A tryptophan set in a helix marks this site on a bacterial PilT domain protein, with lysines, aspartates and arginines among the other residues there. The binder is a nanobody. All structures and outcomes below come from computation, and none rests on a binding measurement.

Target: MKLLLDTHIVLWWLGMPERLRPEVHRTIADSDNLVFFSAVNSWEIAIKVSLGKLPVLDLEEMHRDLEKDYIRPLPVLPEHTQALVDLPWLHKDPFDRLLLAQAQHEELTLVTRDEAILAYPVSLLQG

Starting nanobody: EVQLVESGGGVVQPGGSLRLSCVASRIKFGILKMAWYRQTPGNQRDWLATITDFGFDSYADSVKGRFTVSRDNAKNTVYLQMNSLRPEDTALYYCRDIWYDYWGQGTLVTVSS

Co-folded model of the target and the binder:
């Protein structure tokens, strides 16, 4: 499988793995799967830390820890932003919308626990 | 551990309004992405509305235009304003913090004459 992690899934993986369903944790850990985190995840975390909504954390360390677990960085490319044009307005969260556009364009399965996005025409794995 | 408590449920006539509240306690950094659900007996919980910590709201088609979600971050509280209530809105209403994956106990809304 080719997976893209939603931001809360990244945080659970790194610091609260017991929040993940055991099957989902095994799927992310399986070396046969290709797993990505997005620059969008990093952007959302950075904004929330800067506003005091999440605890202070070192993003460079976070990125290194993810890569040690074979979770690869996915940059935001112009093609991802173009894909937003055709994405339905089923909700308004700009972080989620860009992740969905990336997942659609790159043919990735988005791992999330957020049911607001289940109506999107994107492959989903409930984390 | 985080605790979510819903309130504001009750009995109301069709066409009436109710405002539900969900208060979070024992929370370290405040509530983040909050959602409302409802459940009728023997059915799965249905998603109704979500509101992010920046105030981006979204709604299920079944409640769009009738329900409004809002939040007061200083009080760690999220609200569901329910207008133009119908008998099919009768259900147990739950709030959820998506990032912490905590659920409240629910508050009952009954819409009948």
């Amino acid at each position: 499988m080719k997976l893209l992690l939603d931001t809360h899934i990244v945080l659970w993986w790194l610091g609260m793995p017991e929040r993940l369903r055991p099957e989902v944790h095994r799927t992310i850990a399986d070396s046969d799967n290709l797993v990505f985190f997005s620059a969008v995840n990093s952007w959302e975390i950075a904004i929330k830390v800067s506003l005091g909504k999440l605890p202070v954390l070192d993003l460079e360390e976070m990125h290194r820890d993810l890569e040690k677990d074979y979770i690869r960085p996915l940059p935001v490319l112009p093609e991802h932003t173009q894909a937003l044009v055709d994405l339905p307005w089923l909700h308004k969260d700009p972080f989620d919308r860009l992740l969905l556009a990336q997942a659609q364009h790159e043919e990735l399965t988005l791992v999330t626990r957020d049911e607001a996005i289940l109506a999107y025409p994107v492959s989903l794995l409930q984390g | 551990e985080v605790q979510l408590v819903e309130s504001g449920g009750g009995v109301v006539q069709p066409g009436g309004s109710l405002r539900l509240s969900c208060v979070a306690s024992r929370i370290k950094f405040g509530i983040l992405k909050m959602a409302w659900y409802r459940q009728t007996p023997g059915n799965q919980r249905d998603w109704l509305a979500t509101i992010t910590d920046f105030g981006f709201d979204s709604y299920a088609d079944s409640v769009k235009g009738r329900f409004t979600v809002s939040r007061d971050n200083a009080k760690n509280t999220v609200y569901l304003q329910m207008n133009s209530l119908r008998p099919e809105d009768t259900a147990l209403y739950y709030c959820r913090d998506i990032w912490y994956d905590y659920w409240g106990q629910g508050t009952l809304v009954t819409v009948s004459s």

Numbering runs sequentially along each chain, without an antibody scheme. Each mutant is built on, and compared with, the parent sequence, meaning the best design so far.

## Mutant 1

L32V/S58F is predicted to bind far more weakly, with no reliable pose. In the parent sequence, CDR1 Leu32 grazes target Lys53 and Leu54, and CDR2 Ser58 rests on target His91. A phenyl ring may crowd the latter spot.

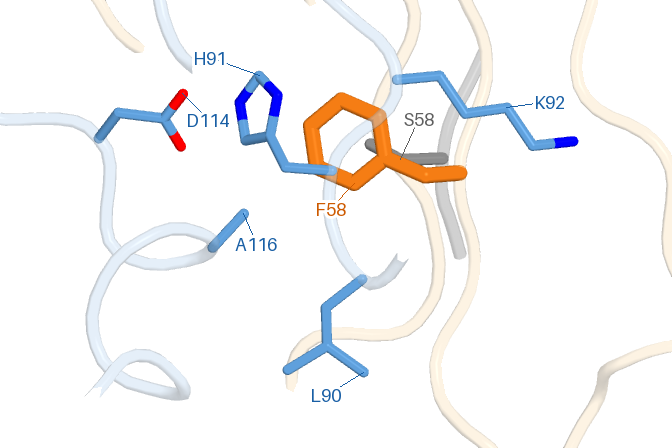
S58F near target His91 and Ala116, with the old side chain gray, the new one orange and target residues blue. In every panel, a dashed line is a polar contact in that particular model; the discussion ignores those that don't recur across predictions.

## Mutant 2

With L32V/S58Q/Y102P, predicted affinity falls. Gln58 reaches target Ala116 as well as His91, while Val32 only brushes target Lys48. In CDR3, proline gives up Tyr102's hydrogen bond and packing with target Arg19. It may also distort the loop, since neighboring Asp101 leaves target Trp12.

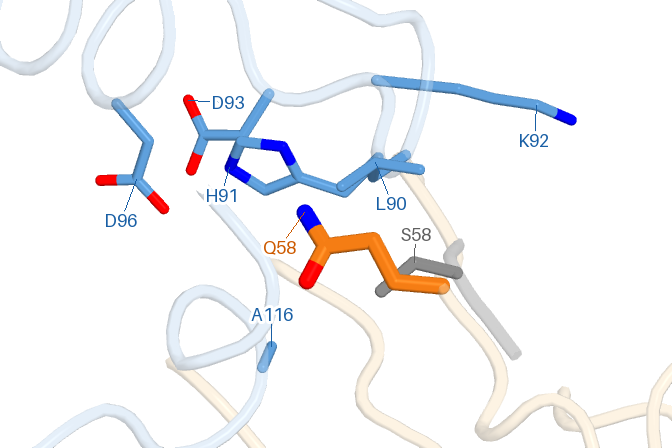
S58Q with target His91, Asp93 and Ala116.

## Mutant 3

K33H/W99H is a much poorer predicted binder, and its placement is uncertain. Binder Lys33 forms salt bridges with target Asp93, Asp96 and Asp114, and binder Trp99 nestles among target Thr7, His8, Leu11, Glu44, Lys48 and Leu54. Histidine, mostly neutral and smaller than tryptophan, probably replaces neither well.

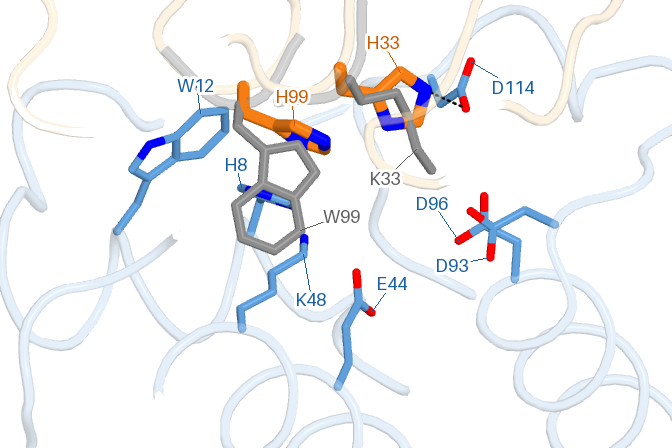
K33H/W99H with target His8, Trp12, Asp93, Asp96 and Asp114.

## Mutant 4

Predicted affinity drops steeply for I98M/D101Q, which finds no dependable pose. Binder Ile98 lies against target Asp114, while binder Asp101 touches target Trp12 and pairs with Arg113. Glutamine cannot keep that salt bridge, one plausible cause.

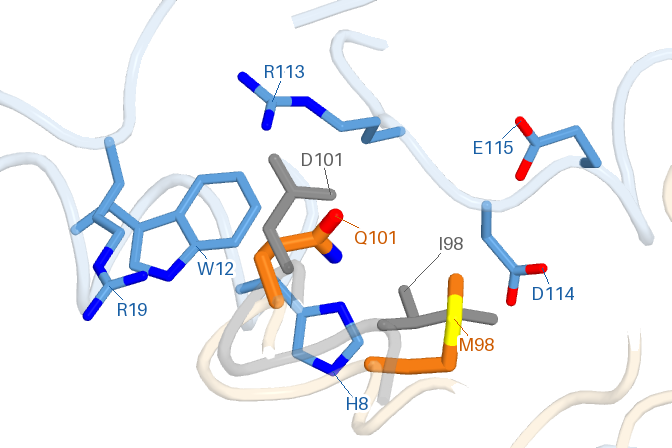
I98M/D101Q with target Trp12, Arg113 and Asp114.

## Mutant 5

F29H/R96Y is predicted to bind more tightly and becomes the parent sequence. His29 covers target Lys53, Leu54 and Pro55 as phenylalanine did. Binder Arg96 had a salt bridge to target Glu115 but sat close to the like charge of Arg113. Tyr96 packs and hydrogen-bonds with that arginine, so relief of repulsion may outweigh the lost bridge.

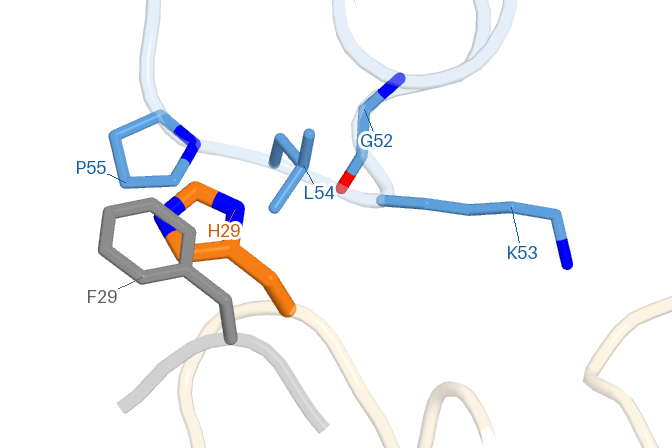
F29H beside target Lys53, Leu54 and Pro55.

## Mutant 6

K33D/D57I is predicted to bind much more weakly, and in a different pose. Binder residue 33 trades its salt bridges with target Asp96 and Asp114 for a hydrogen bond to His8, and Ile57 loses the aspartate's bridge to target Lys92. The target's acidic patch likely repels the reversed charge at 33.

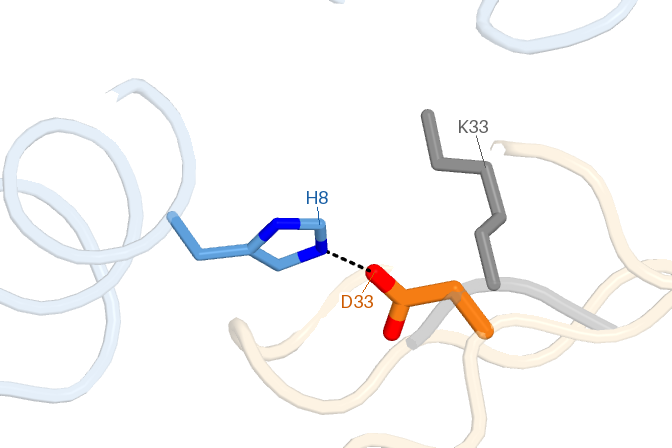
K33D near target His8, with the old binder laid onto the new pose.

## Mutant 7

For D53L/Y96W, predicted affinity falls sharply and no trustworthy pose emerges. Leucine removes the charge that lets binder Asp53 bridge target Lys48 and Lys53. Tryptophan removes the hydroxyl of binder Tyr96, beside target Arg113. Either loss could matter.

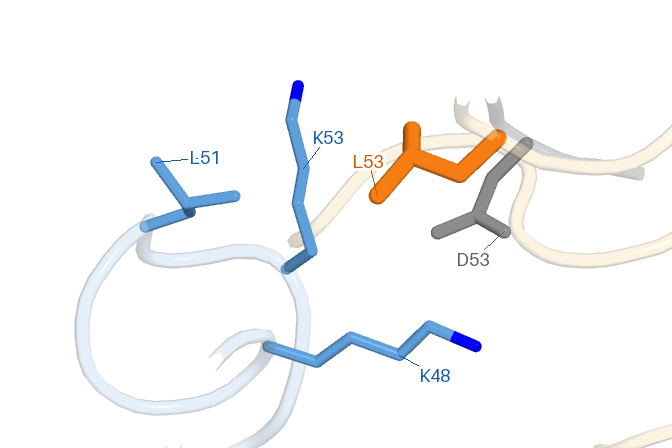
D53L with target Lys48, Leu51 and Lys53.

## Mutant 8

K28T/F56Y/I98L is a better predicted binder, and all three changes carry forward. Binder residue 28 has no lasting contact before or after, and Tyr56 keeps the phenylalanine's seat on target Lys92, Asp93 and Pro94. Leu98 adds target Arg113 to isoleucine's contacts with His8 and Asp114. Its shape may fit better, though its contribution is not isolated.

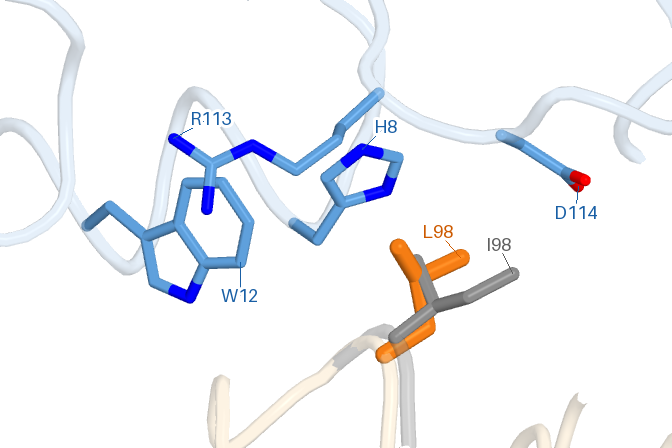
I98L with target His8, Arg113 and Asp114.

## Mutant 9

F54L/L98Y/Y102F lowers predicted affinity greatly. Binder Phe54 sat against target Leu51 and Phe95, whereas leucine merely skims Lys53 and Phe95. Tyr98 loses target His8, and Phe102 loses a faint contact with target Arg19. Binder Lys33 also parts from target Asp93, suggesting that the disturbance spreads.

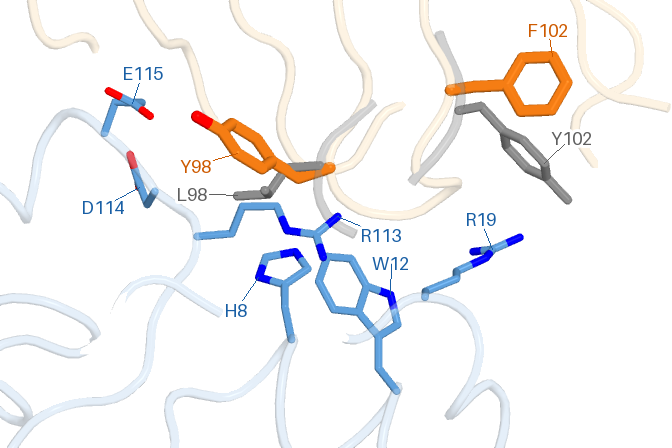
L98Y/Y102F with target His8, Arg19, Arg113 and Asp114.

## Mutant 10

D53W/Y102L is a far poorer predicted binder that cannot be placed with confidence. Binder Tyr102 was only grazing target Arg19, so suspicion falls mainly on position 53, where a bulky neutral ring replaces the acid serving target Lys48 and Lys53.

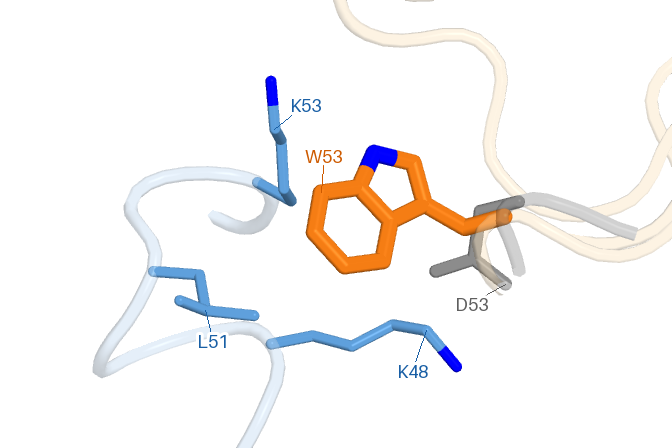
D53W with target Lys48, Leu51 and Lys53.

## Mutant 11

L32D/Y96T/Y100L is predicted to bind far more weakly. Asp32 abandons leucine's packing on target Lys53 and Leu54 for a salt bridge to Lys48 and a hydrogen bond to His8. Leu100 swaps light contacts for a backbone hydrogen bond to target Arg19, and Thr96 no longer reaches target Arg113. The new polar bonds apparently fail to compensate, as binder Leu98 also leaves target Arg113 and Asp114.

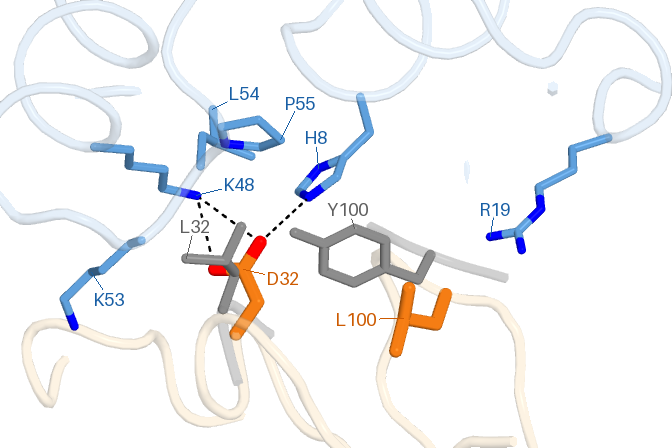
L32D/Y100L with target His8, Arg19, Lys48 and Leu54.

## Mutant 12

G30Y/Y56I leaves predicted affinity about level, so the parent sequence stays. Tyr30 leans on target Lys53, which glycine scarcely met, but binder His29 lifts off that loop. Ile56 keeps target Lys92 and Asp93 and loses Pro94. Gains and losses may cancel.

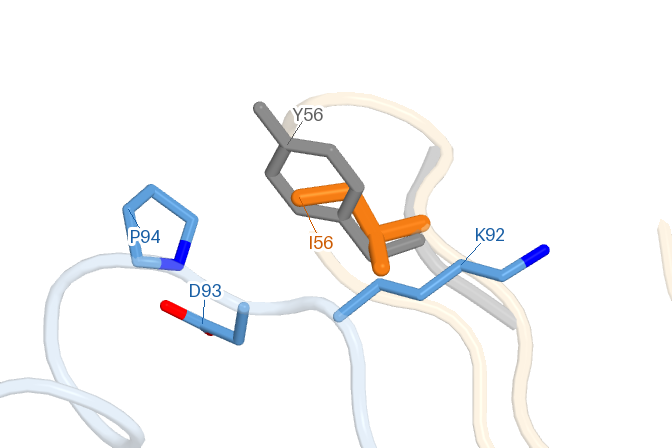
Y56I with target Lys92, Asp93 and Pro94.

## Mutant 13

With G30Y/L98F, predicted affinity falls a long way. Tyr30 again meets target Lys53, while Phe98 keeps target Arg113 and Asp114 but loses His8. The bonds from binder Lys33 to target Asp93 and from framework Tyr37 to target Glu115 also go. Since G30Y was tolerated in the previous mutant, the ring at 98 is the likelier cause.

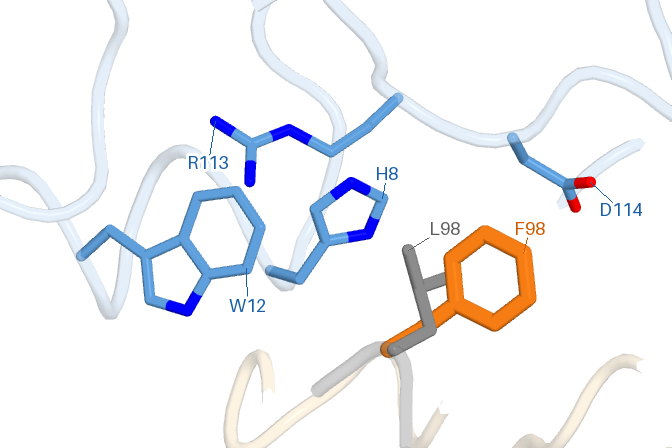
L98F with target His8, Arg113 and Asp114.

## Mutant 14

Predicted affinity rises with Y56W/Y100F, the new parent sequence. Trp56 offers a broader ring to the same target Lys92, Asp93 and Pro94. Phe100 settles on target Leu54, which tyrosine only brushed. Binder Gly30 gains a backbone-to-backbone hydrogen bond with target Lys53 as His29 withdraws. Better nonpolar packing at either changed position could explain the gain.

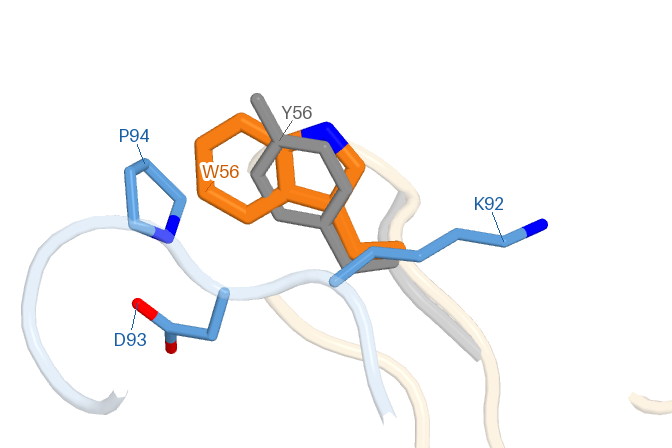
Y56W with target Lys92, Asp93 and Pro94.

## Mutant 15

L32R/D57E is a much poorer predicted binder. Glu57, like the aspartate, hardly meets target Lys92. Arg32 loosens leucine's hold on target Lys53 and Leu54 and brings positive charge toward the target's lysines. That may be why binder Gly30 and Asp53 lose their hydrogen bond and salt bridge, respectively, to target Lys53.

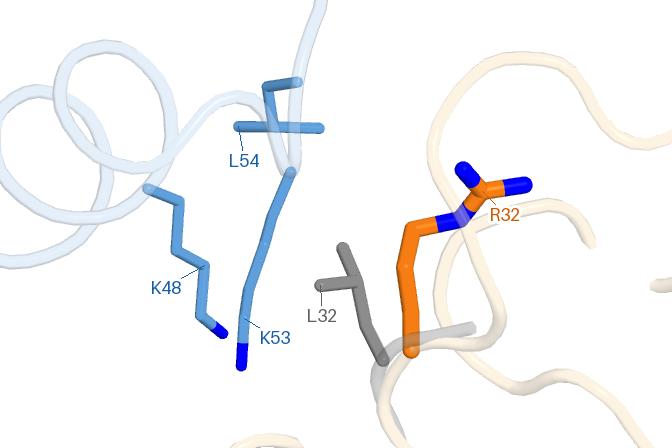
L32R with target Lys48, Lys53 and Leu54.

## Mutant 16

G30K/L98I is predicted to bind more weakly. Lys30 keeps the backbone bond to target Lys53 and adds packing there, though between like charges. Ile98 retains target Asp114 but loses His8 and Arg113. This fits a preference for leucine, although the added lysine may share responsibility.

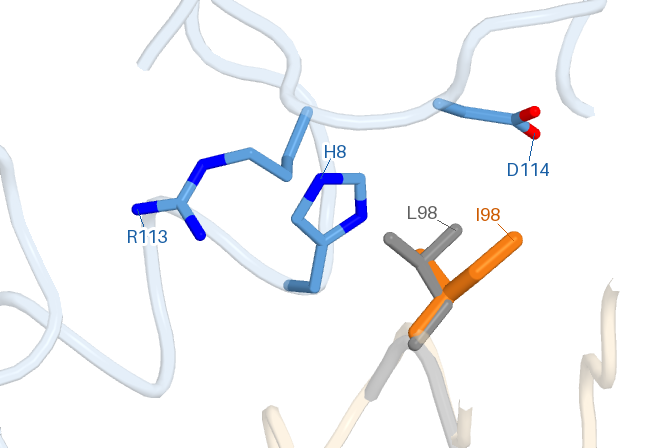
L98I with target His8, Arg113 and Asp114.

## Mutant 17

D53N/F54N brings a large fall in predicted affinity. Asn53 resembles aspartate in shape but forms no salt bridges with target Lys48 and Lys53, and Asn54 gives up the ring's contact with target Leu51. Both charge and nonpolar surface probably count in this CDR2 turn.

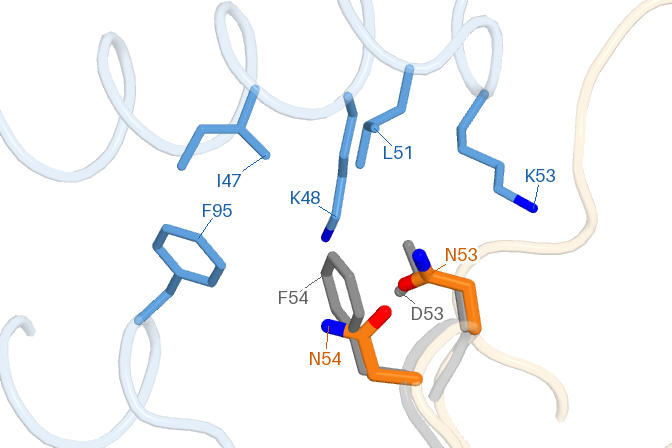
D53N/F54N with target Lys48, Leu51, Lys53 and Phe95.

## Mutant 18

D57A/W99N is predicted to bind much more weakly. Ala57 sheds only a marginal contact with target Lys92. Asn99 preserves the backbone hydrogen bond to target Trp12 but loses all of the tryptophan's packing, so the vacated pocket is the likely cause.

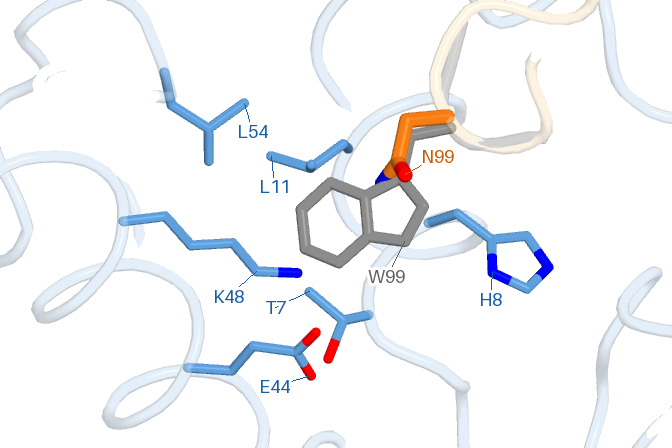
W99N with target Thr7, His8, Leu11, Glu44, Lys48 and Leu54.

## The resulting design

The best design is mutant 14, which carries K28T/F29H/F56W/R96Y/I98L/Y100F relative to the start. It is predicted to bind far more tightly than the starting nanobody, with a confidently modelled interface.

Final sequence: EVQLVESGGGVVQPGGSLRLSCVASRITHGILKMAWYRQTPGNQRDWLATITDFGWDSYADSVKGRFTVSRDNAKNTVYLQMNSLRPEDTALYYCYDLWFDYWGQGTLVTVSS

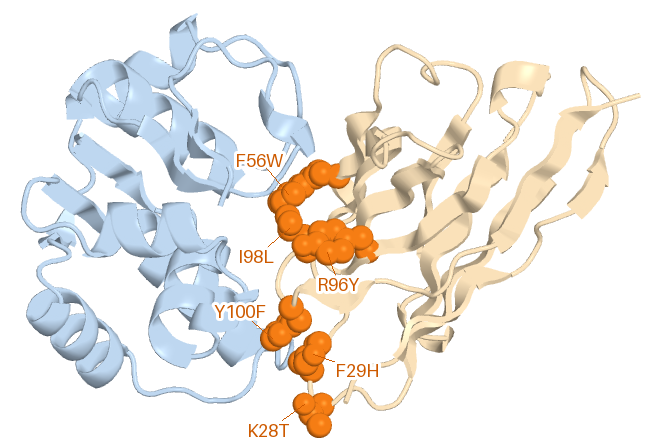
The whole final complex, with the target pale blue, the binder pale orange and side chains that differ from the start as orange spheres.

## What the target wants

The predictions favor a large ring held amid matched charges, though every mutant combines changes and single-position preferences remain inferences. Binder Trp99 fills the pocket around target His8 and Leu11. Binder Lys33 answers the target's aspartate patch, binder Asp53 serves target Lys48 and Lys53, and binder Asp101 pairs with target Arg19 and Arg113. Framework Tyr37 and Trp47 rest against target Glu115.

Around this core, the models favor nonpolar packing from binder Leu32, Phe54, Leu98 and Phe100, with tryptophan at 56 over target Pro94. They appear to prefer tyrosine to arginine at 96, although that residue has no steady contact in the final model.

The predictions argue against shrinking binder Trp99, removing the charges at binder positions 33, 53 or 101, placing either charge at 32, or putting an aromatic ring at 98. Extra polar bonds do not appear to repay the loss of core packing.